Side-chain preferences of a nanobody against a DUF4440 domain-containing protein

The site on this DUF4440 domain-containing protein from Actinomycetes posed a mixed chemical problem: its helices and loops placed hydrophobic side chains beside charges of both signs, which are costly to bury without partners. All structures and binding outcomes were predicted, and none was measured.

Target sequence: MRELAERPENVPAVFAERFNAGDAAALAEIYEDGAVFVPEPGAPVTGAALHEANARFLGLGLPITVRPRHVYTAGDVALLVVDWAIEDAGITGTATDVARRGPDGRWRYVIDSPFGGKPVEPQAARA

Starting nanobody: QVQLVESGGALVQPGGSLRLSCAASGRPSIIIEVRWYRQAPGKEREWVAYINLLTLSTLYEDSVKGRFTISRDDARNTVYLQMNSLKPEDTAVYYCAAQILVRRKAYDYWGQGTQVTVSS

The predicted pose of the binder on its target:
Amino acid sequence: MRELAERPENVPAVFAERFNAGDAAALAEIYEDGAVFVPEPGAPVTGAALHEANARFLGLGLPITVRPRHVYTAGDVALLVVDWAIEDAGITGTATDVARRGPDGRWRYVIDSPFGGKPVEPQAARA
Amino acid sequence: QVQLVESGGALVQPGGSLRLSCAASGRPSIIIEVRWYRQAPGKEREWVAYINLLTLSTLYEDSVKGRFTISRDDARNTVYLQMNSLKPEDTAVYYCAAQILVRRKAYDYWGQGTQVTVSS
């Protein structure tokens, strides 16, 4: 299992590896305490609710793929634009995430916004 | 095979409440999202409510906001539509449609409907 990222551009790959291993505890280590997860636009969650939201995606038992599009770093803060998919469930998104370098030199998510790059429309939503 | 089945439809007086269920059965499966529809006599089917079970996003048609609430059970095998303050105009056959993950692939399913009648 890959250690926490030493460079901001590697945070998505660490996330994907831990997600695909199905290891909720290892996945949780990628987040700062107090990190914000935005499972839908306008509805941020933190703490236990953040980990519960990730557990719902983990519970599919399907792999995620990630393709970093852009990573913008300013000192110890980075904005990440990442295309991702859980292809077998037909779920895709463009994440707009924020990561920060900690005192240990490792980068963790501060904001995980998996649908931040595109409007979220429920599949087969109302006509 | 997986089947999607609605239940809970009944005759109820105006102002009453009902809870409809939409359950997946047959084999192990994970419901990803559910939409409720209804069709009144002589009318076209209309969307009523939506829930995404990964994000917990919910959405309601304007005429039912504040009266209807969609939720799910802890095991995420059943989705409920709680209908409060029922009116005669809520009389319809209610259908659930769902995207369901079965053996690592998602498919769309429809139930056969459950009758709700609101009448004094």
């Amino acid at each position: 299992m890959r250690e926490l990222a030493e460079r901001p551009e590697n945070v998505p790959a660490v996330f994907a590896e831990r997600f695909n291993a199905g290891d909720a505890a290892a996945l949780a280590e990628i987040y700062e305490d107090g990190a914000v997860f935005v499972p839908e636009p306008g509805a941020p969650v933190t703490g236990a609710a953040l980990h519960e939201a990730n557990a719902r995606f983990l519970g599919l038992g399907l792999p995620i793929t990630v393709r970093p599009r852009h990573v913008y770093t300013a000192g110890d803060v980075a904005l990440l634009v990442v295309d991702w998919a859980i292809e077998d469930a037909g779920i895709t998104g463009t994440a707009t995430d924020v990561a920060r370098r900690g005192p240990d030199g490792r980068w963790r998510y501060v904001i995980d916004s998996p649908f931040g790059g595109k409007p979220v429309e429920p599949q087969a939503a109302r006509a | 095979q997986v089947q999607l089945v609605e239940s809970g439809g009944a005759l109820v007086q105006p102002g009453g409440s009902l809870r409809l269920s939409c359950a997946a059965s047959g084999r192990p499966s994970i419901i990803i999202e559910v939409r409720w529809y209804r069709q009144a006599p002589g009318k076209e089917r209309e969307w009523v409510a939506y829930i995404n079970l990964l994000t917990l996003s919910t959405l309601y048609e304007d005429s039912v906001k504040g009266r209807f609430t969609i939720s799910r059970d802890d095991a995420r095998n059943t989705v409920y539509l709680q209908m409060n303050s029922l009116k005669p105009e809520d009389t319809a056959v209610y259908y659930c449609a769902a995207q369901i993950l079965v053996r690592r692939k998602a498919y769309d399913y429809w139930g056969q409907g459950t009758q709700v009648t609101v009448s004094s």

Numbering ran sequentially along each chain rather than by an antibody scheme, and residues belong to the nanobody unless labelled as target. Each candidate was built from and compared with the incumbent, the best design so far, and its mutations were kept only if it ranked better.

Candidate 1 had serine in place of Arg104, a CDR3 residue that hydrogen-bonded to the backbone of target Gly61 and lay against target Leu62. It ranked worse. Serine only grazed target Leu62 and Asp88, and was probably too short to replace arginine.

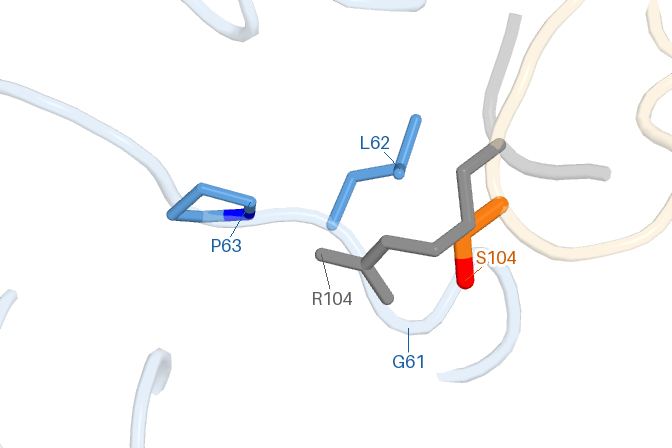
Serine (new, orange) in place of Arg104 (old, gray), with target Gly61, Leu62 and Pro63 (blue). Each close-up shows one of several predicted models, with close polar atoms joined by dashes; the description keeps to bonds found in a majority of the models.

Candidate 2 had leucine in place of Ile30 and lysine in place of Leu101. Both original residues touched target Leu60, and Leu101 also met target Leu62. Predicted affinity fell sharply, and no reliable pose emerged. Charge beside these leucines may have been costly, although neither mutation was isolated.

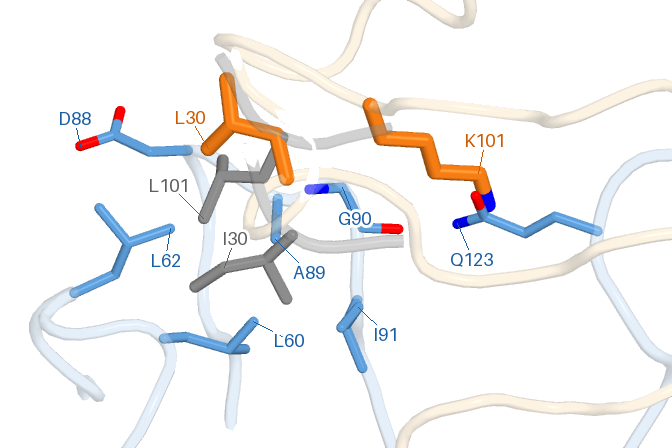
Lys101 and Leu30 overlaid on the earlier pose, with target Leu60 and Leu62.

Candidate 3 put phenylalanine, alanine, aspartate and serine in place of Tyr50, Ser57, Leu59 and Leu101, respectively. Tyr50 had grazed target Gln123, Ser57 had hydrogen-bonded to target Glu40, Leu59 had lacked a steady partner, and Leu101 had covered both target leucines. It ranked far worse and could not be placed confidently, perhaps partly through lost hydrophobic contact at 101.

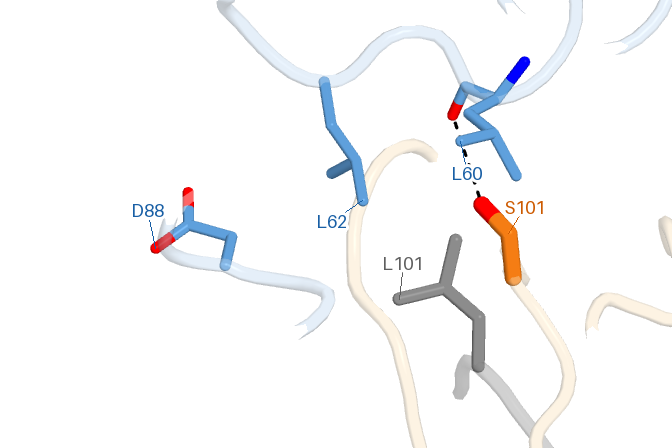
Serine in place of Leu101, with target Leu60, Leu62 and Asp88.

Candidate 4 carried serine, arginine, tryptophan and lysine in place of Arg35, Tyr50, Leu56 and Ser57. The first two had brushed target Gln123, while Leu56 met target Arg56 and Ser57 met target Glu40. It was a much poorer predicted binder, with no dependable pose to show why.

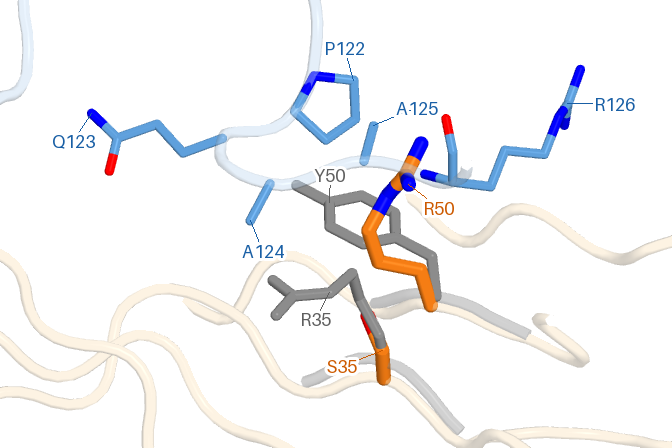
Arg50 and Ser35 overlaid on the earlier pose, with target Pro122 through Arg126.

Candidate 5 had arginine in place of Ser57, the hydrogen-bond partner of target Glu40. Its rank hardly changed. Arginine kept the contact without the bond, suggesting that the bond was dispensable.

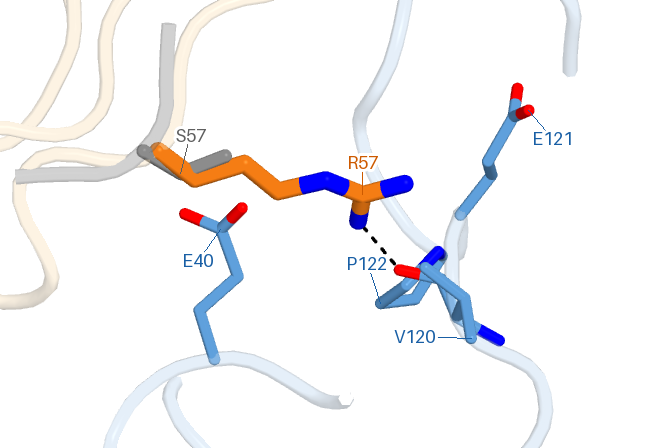
Arginine in place of Ser57, with target Glu40 and Glu121.

Candidate 6 put arginine, tryptophan, tryptophan and phenylalanine in place of Glu33, Tyr50, Leu54 and Leu101. The first two had made little or no contact, and Leu101 had met the target leucines. Leu54, in CDR2, had nestled against target Arg56, Phe57 and Leu60, its backbone hydrogen-bonding to that arginine. The modelled interface deteriorated severely. No pose was reliable, possibly because the larger side chains crowded the site.

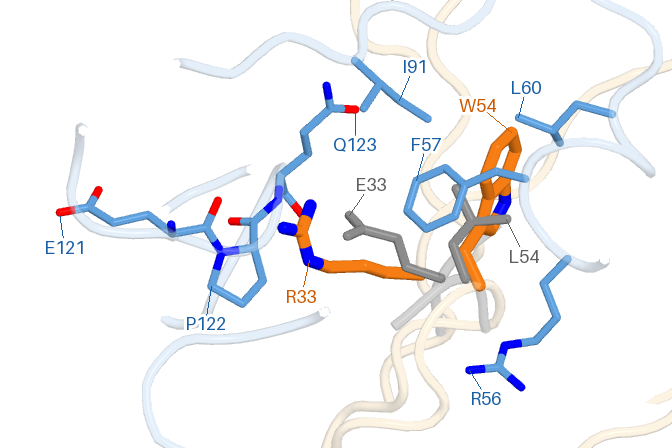
Trp54 and Arg33 overlaid on the earlier pose, with target Arg56, Phe57, Leu60 and Gln123.

Candidate 7 combined isoleucine in place of Leu54 with serine in place of Arg104, altering the partners of target Phe57 and Gly61. It ranked far worse. Ile54 kept leucine's contacts and added target Ile91, but Ser104 again lost the hydrogen bond, Thr55 left target Pro39, and Ala106 left target Ala89. Since serine alone had cost less, isoleucine's branching probably disturbed the fit.

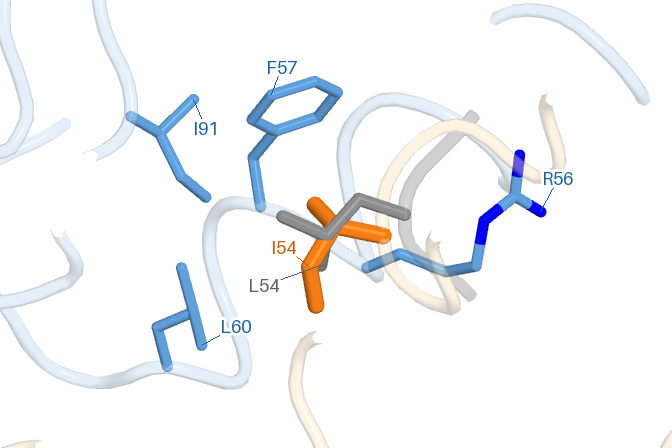
Isoleucine in place of Leu54, with target Arg56, Phe57, Leu60 and Ile91.

Candidate 8 had lysine in place of Gln99, a CDR3 residue that scarcely reached target Ala89. Predicted affinity rose, and it became the incumbent. Lys99 hydrogen-bonded to the backbone of target Gly90, and Ile32 gained contact with target Ala89. Lysine's extra reach probably brought its amine to an available carbonyl.

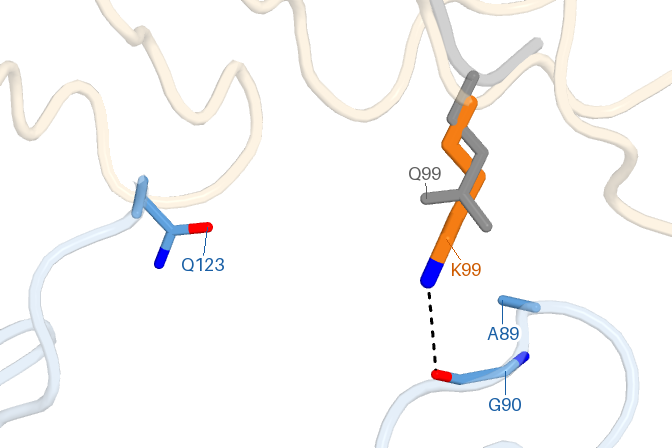
Lysine in place of Gln99, with target Ala89, Gly90 and Gln123.

Candidate 9 carried valine, phenylalanine, glutamine and methionine in place of Tyr50, Leu54, Leu56 and Ser57. Tyr50 had no steady contact, while the others had spanned target Glu40, Arg56, Phe57 and Leu60. It was a far poorer predicted binder. Positions 54 and 56 both lost target Arg56, and Thr55 lost target Pro39 and Phe57, suggesting that CDR2 had been unseated.

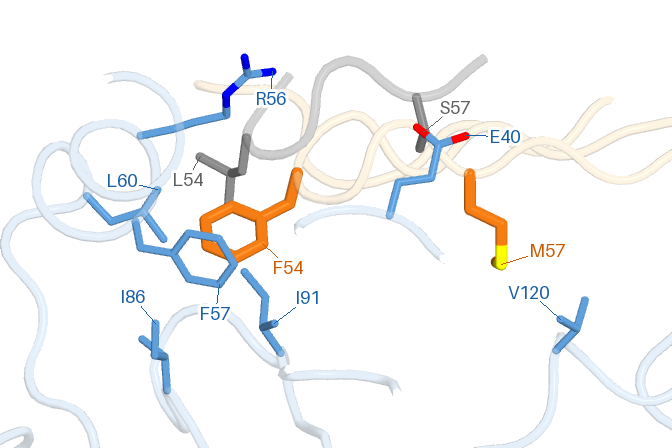
Mutations to Phe54 and Met57, with target Glu40, Arg56, Phe57 and Val120.

Candidate 10 had serine in place of Arg35, which grazed target Arg126, and tyrosine in place of Ala106, which touched target Ala89 and shared a backbone-to-backbone hydrogen bond with target Asp88. Predicted affinity fell steeply, leaving the pose uncertain. Such closely paired backbones may have left no room for a ring.

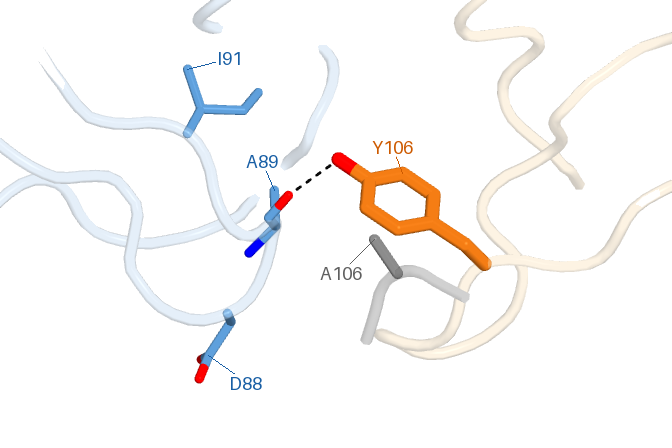
Tyrosine in place of Ala106, with target Asp88, Ala89 and Ile91.

Candidate 11 put leucine, phenylalanine, isoleucine and lysine in place of Ile31, Leu53, Thr55 and Arg104. The first two had made little or no contact, Thr55 had touched target Pro39 and Phe57, and Arg104 had held target Gly61 and Leu62. It ranked about level. Ile55 added target Glu40, while Lys104 lacked the hydrogen bond, so gains and losses may have cancelled.

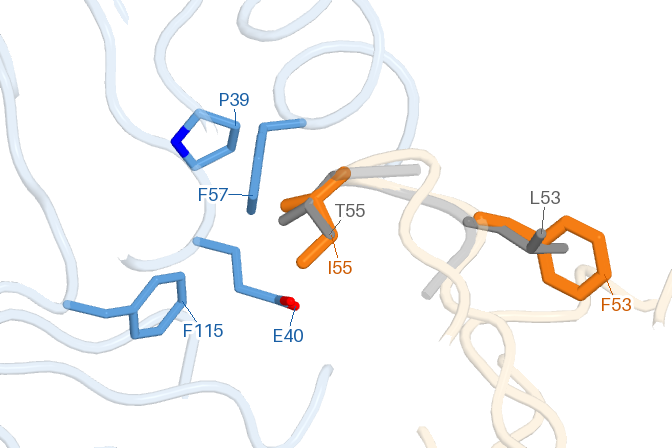
Mutations to Ile55 and Phe53, with target Pro39, Glu40 and Phe57.

Candidate 12 had leucine in place of Ile32, which touched target Ala89 and Ile91, and glutamate in place of Arg104, the partner of target Gly61. The modelled interface deteriorated. Leu32 lost target Ile91, and Glu104 kept target Leu62 but could not donate a side-chain hydrogen bond. Either loss could have mattered.

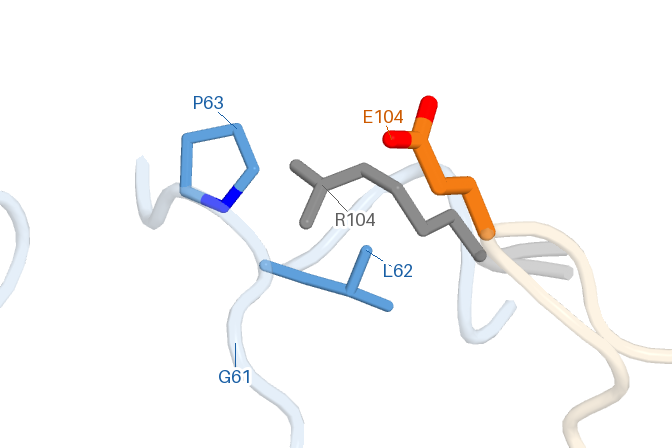
Glutamate in place of Arg104, with target Gly61, Leu62 and Pro63.

Candidate 13 had leucine in place of both Tyr50, which lacked steady contacts, and Arg104, which held target Gly61 and Leu62. It was a poorer predicted binder. Leu104 retained only target Leu62, suggesting that hydrophobic contact alone was insufficient there.

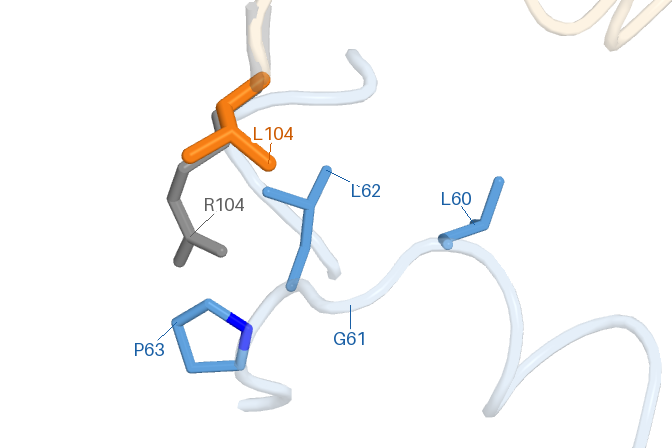
Leucine in place of Arg104, with target Leu60 through Pro63.

Candidate 14 had asparagine in place of Leu54, which lay against target Arg56, Phe57 and Leu60. It ranked much worse. The nanobody adopted a different pose, with Asn54 against target Pro39. Asparagine is close to leucine in size but polar, so hydrophobic burial here probably anchored the original pose.

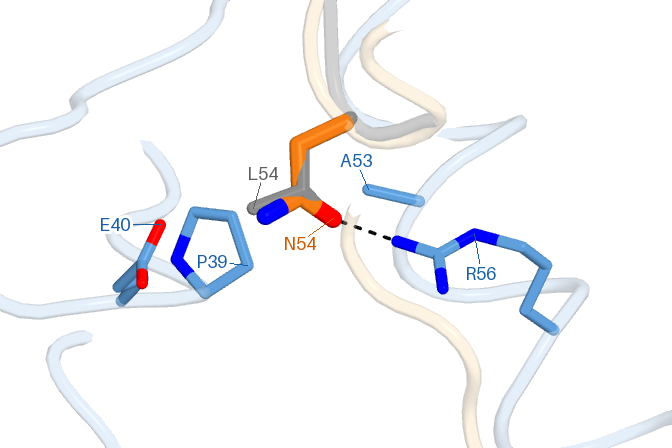
Asparagine in place of Leu54, with the old binder overlaid on the new pose, beside target Pro39, Glu40 and Arg56.

Candidate 15 had phenylalanine in place of Leu53, which grazed target Arg56, and valine in place of Leu101, which touched target Leu60 and Leu62. It was a better predicted binder and became the incumbent. Phe53 remained marginal and Val101 touched only target Leu62, so the contacts did not explain the gain.

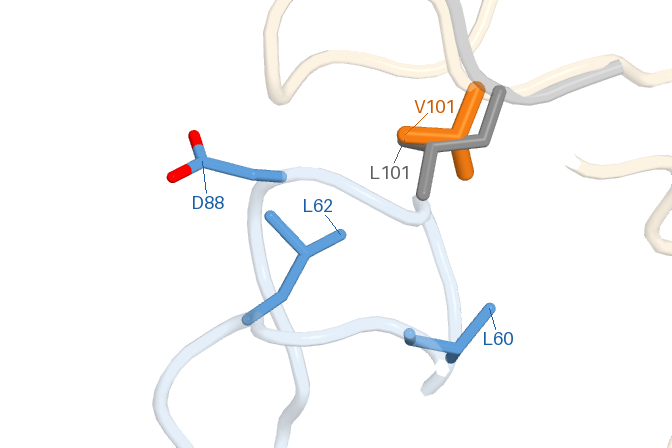
Valine in place of Leu101, with target Leu60, Leu62 and Asp88.

Candidate 16 carried valine, glutamine, tyrosine and threonine in place of Leu54, Leu56, Val101 and Arg104. The first pair had shared target Arg56, and the second target Leu62. Predicted affinity fell greatly, and no trustworthy pose remained. Disturbing CDR2 and CDR3 together may have removed too much support.

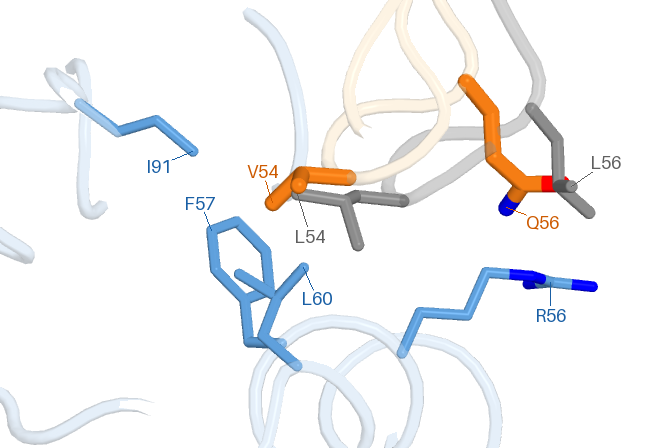
Mutations to Val54 and Gln56, with target Arg56, Phe57 and Leu60.

Candidate 17 put phenylalanine, asparagine, isoleucine and lysine in place of Ser29, Glu33, Thr58 and Arg104. Only Arg104 had steady partners, target Gly61 and Leu62. The modelled interface improved, and all four mutations were kept. Lys104 preserved both contacts, this time including the hydrogen bond, and Arg35 gained target Ala127. The other three still made no steady contact, leaving the source of the gain unclear.

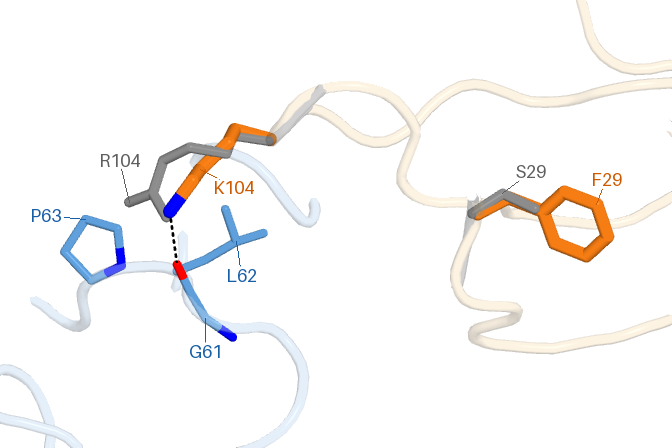
Mutations to Lys104 and Phe29, with target Gly61, Leu62 and Pro63.

Candidate 18 had asparagine in place of Ser57, which touched target Glu40, and histidine in place of Ala106, which held target Asp88 and Ala89. It ranked far worse. Asn57 kept its partner and new contacts appeared, but His106 lost the backbone hydrogen bond, and Ile32 left target Leu60 and Ala89. As with tyrosine, bulk at 106 may have pried the backbones apart.

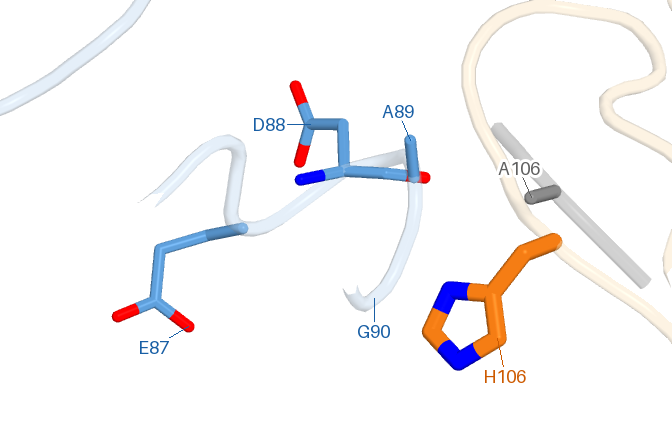
Histidine in place of Ala106, with target Glu87 through Gly90.

Candidate 17 was the best overall, ranking far better than the start with a confidently predicted interface. It carried Phe29, Asn33, Phe53, Ile58, Lys99, Val101 and Lys104.

Final nanobody: QVQLVESGGALVQPGGSLRLSCAASGRPFIIINVRWYRQAPGKEREWVAYINFLTLSILYEDSVKGRFTISRDDARNTVYLQMNSLKPEDTAVYYCAAKIVVRKKAYDYWGQGTQVTVSS

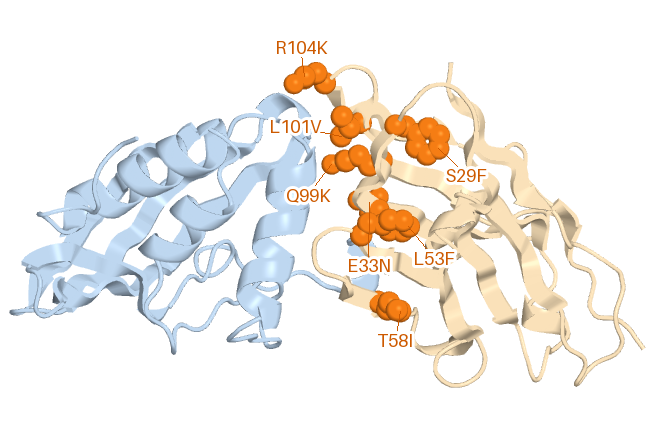
The final complex, with the target pale blue, the nanobody pale orange and mutated side chains as orange spheres.

The predictions favored a hydrophobic centre bordered by hydrogen bonds to the target backbone. Leucine suited position 54, against target Arg56, Phe57 and Leu60, supported by Ile30, Ile32, Thr55 and Leu56, while a modest aliphatic residue at 101 covered target Leu62. At the border they favored lysine at 99 for target Gly90, lysine or arginine at 104 for target Gly61, and a small alanine at 106 beside target Asp88. They disfavored a polar residue at 54 and a short one at 104. Evidence from combined mutations also argued, less firmly, against other shapes at 54, polar or aromatic residues at 101, acidic or purely hydrophobic ones at 104, and rings at 106.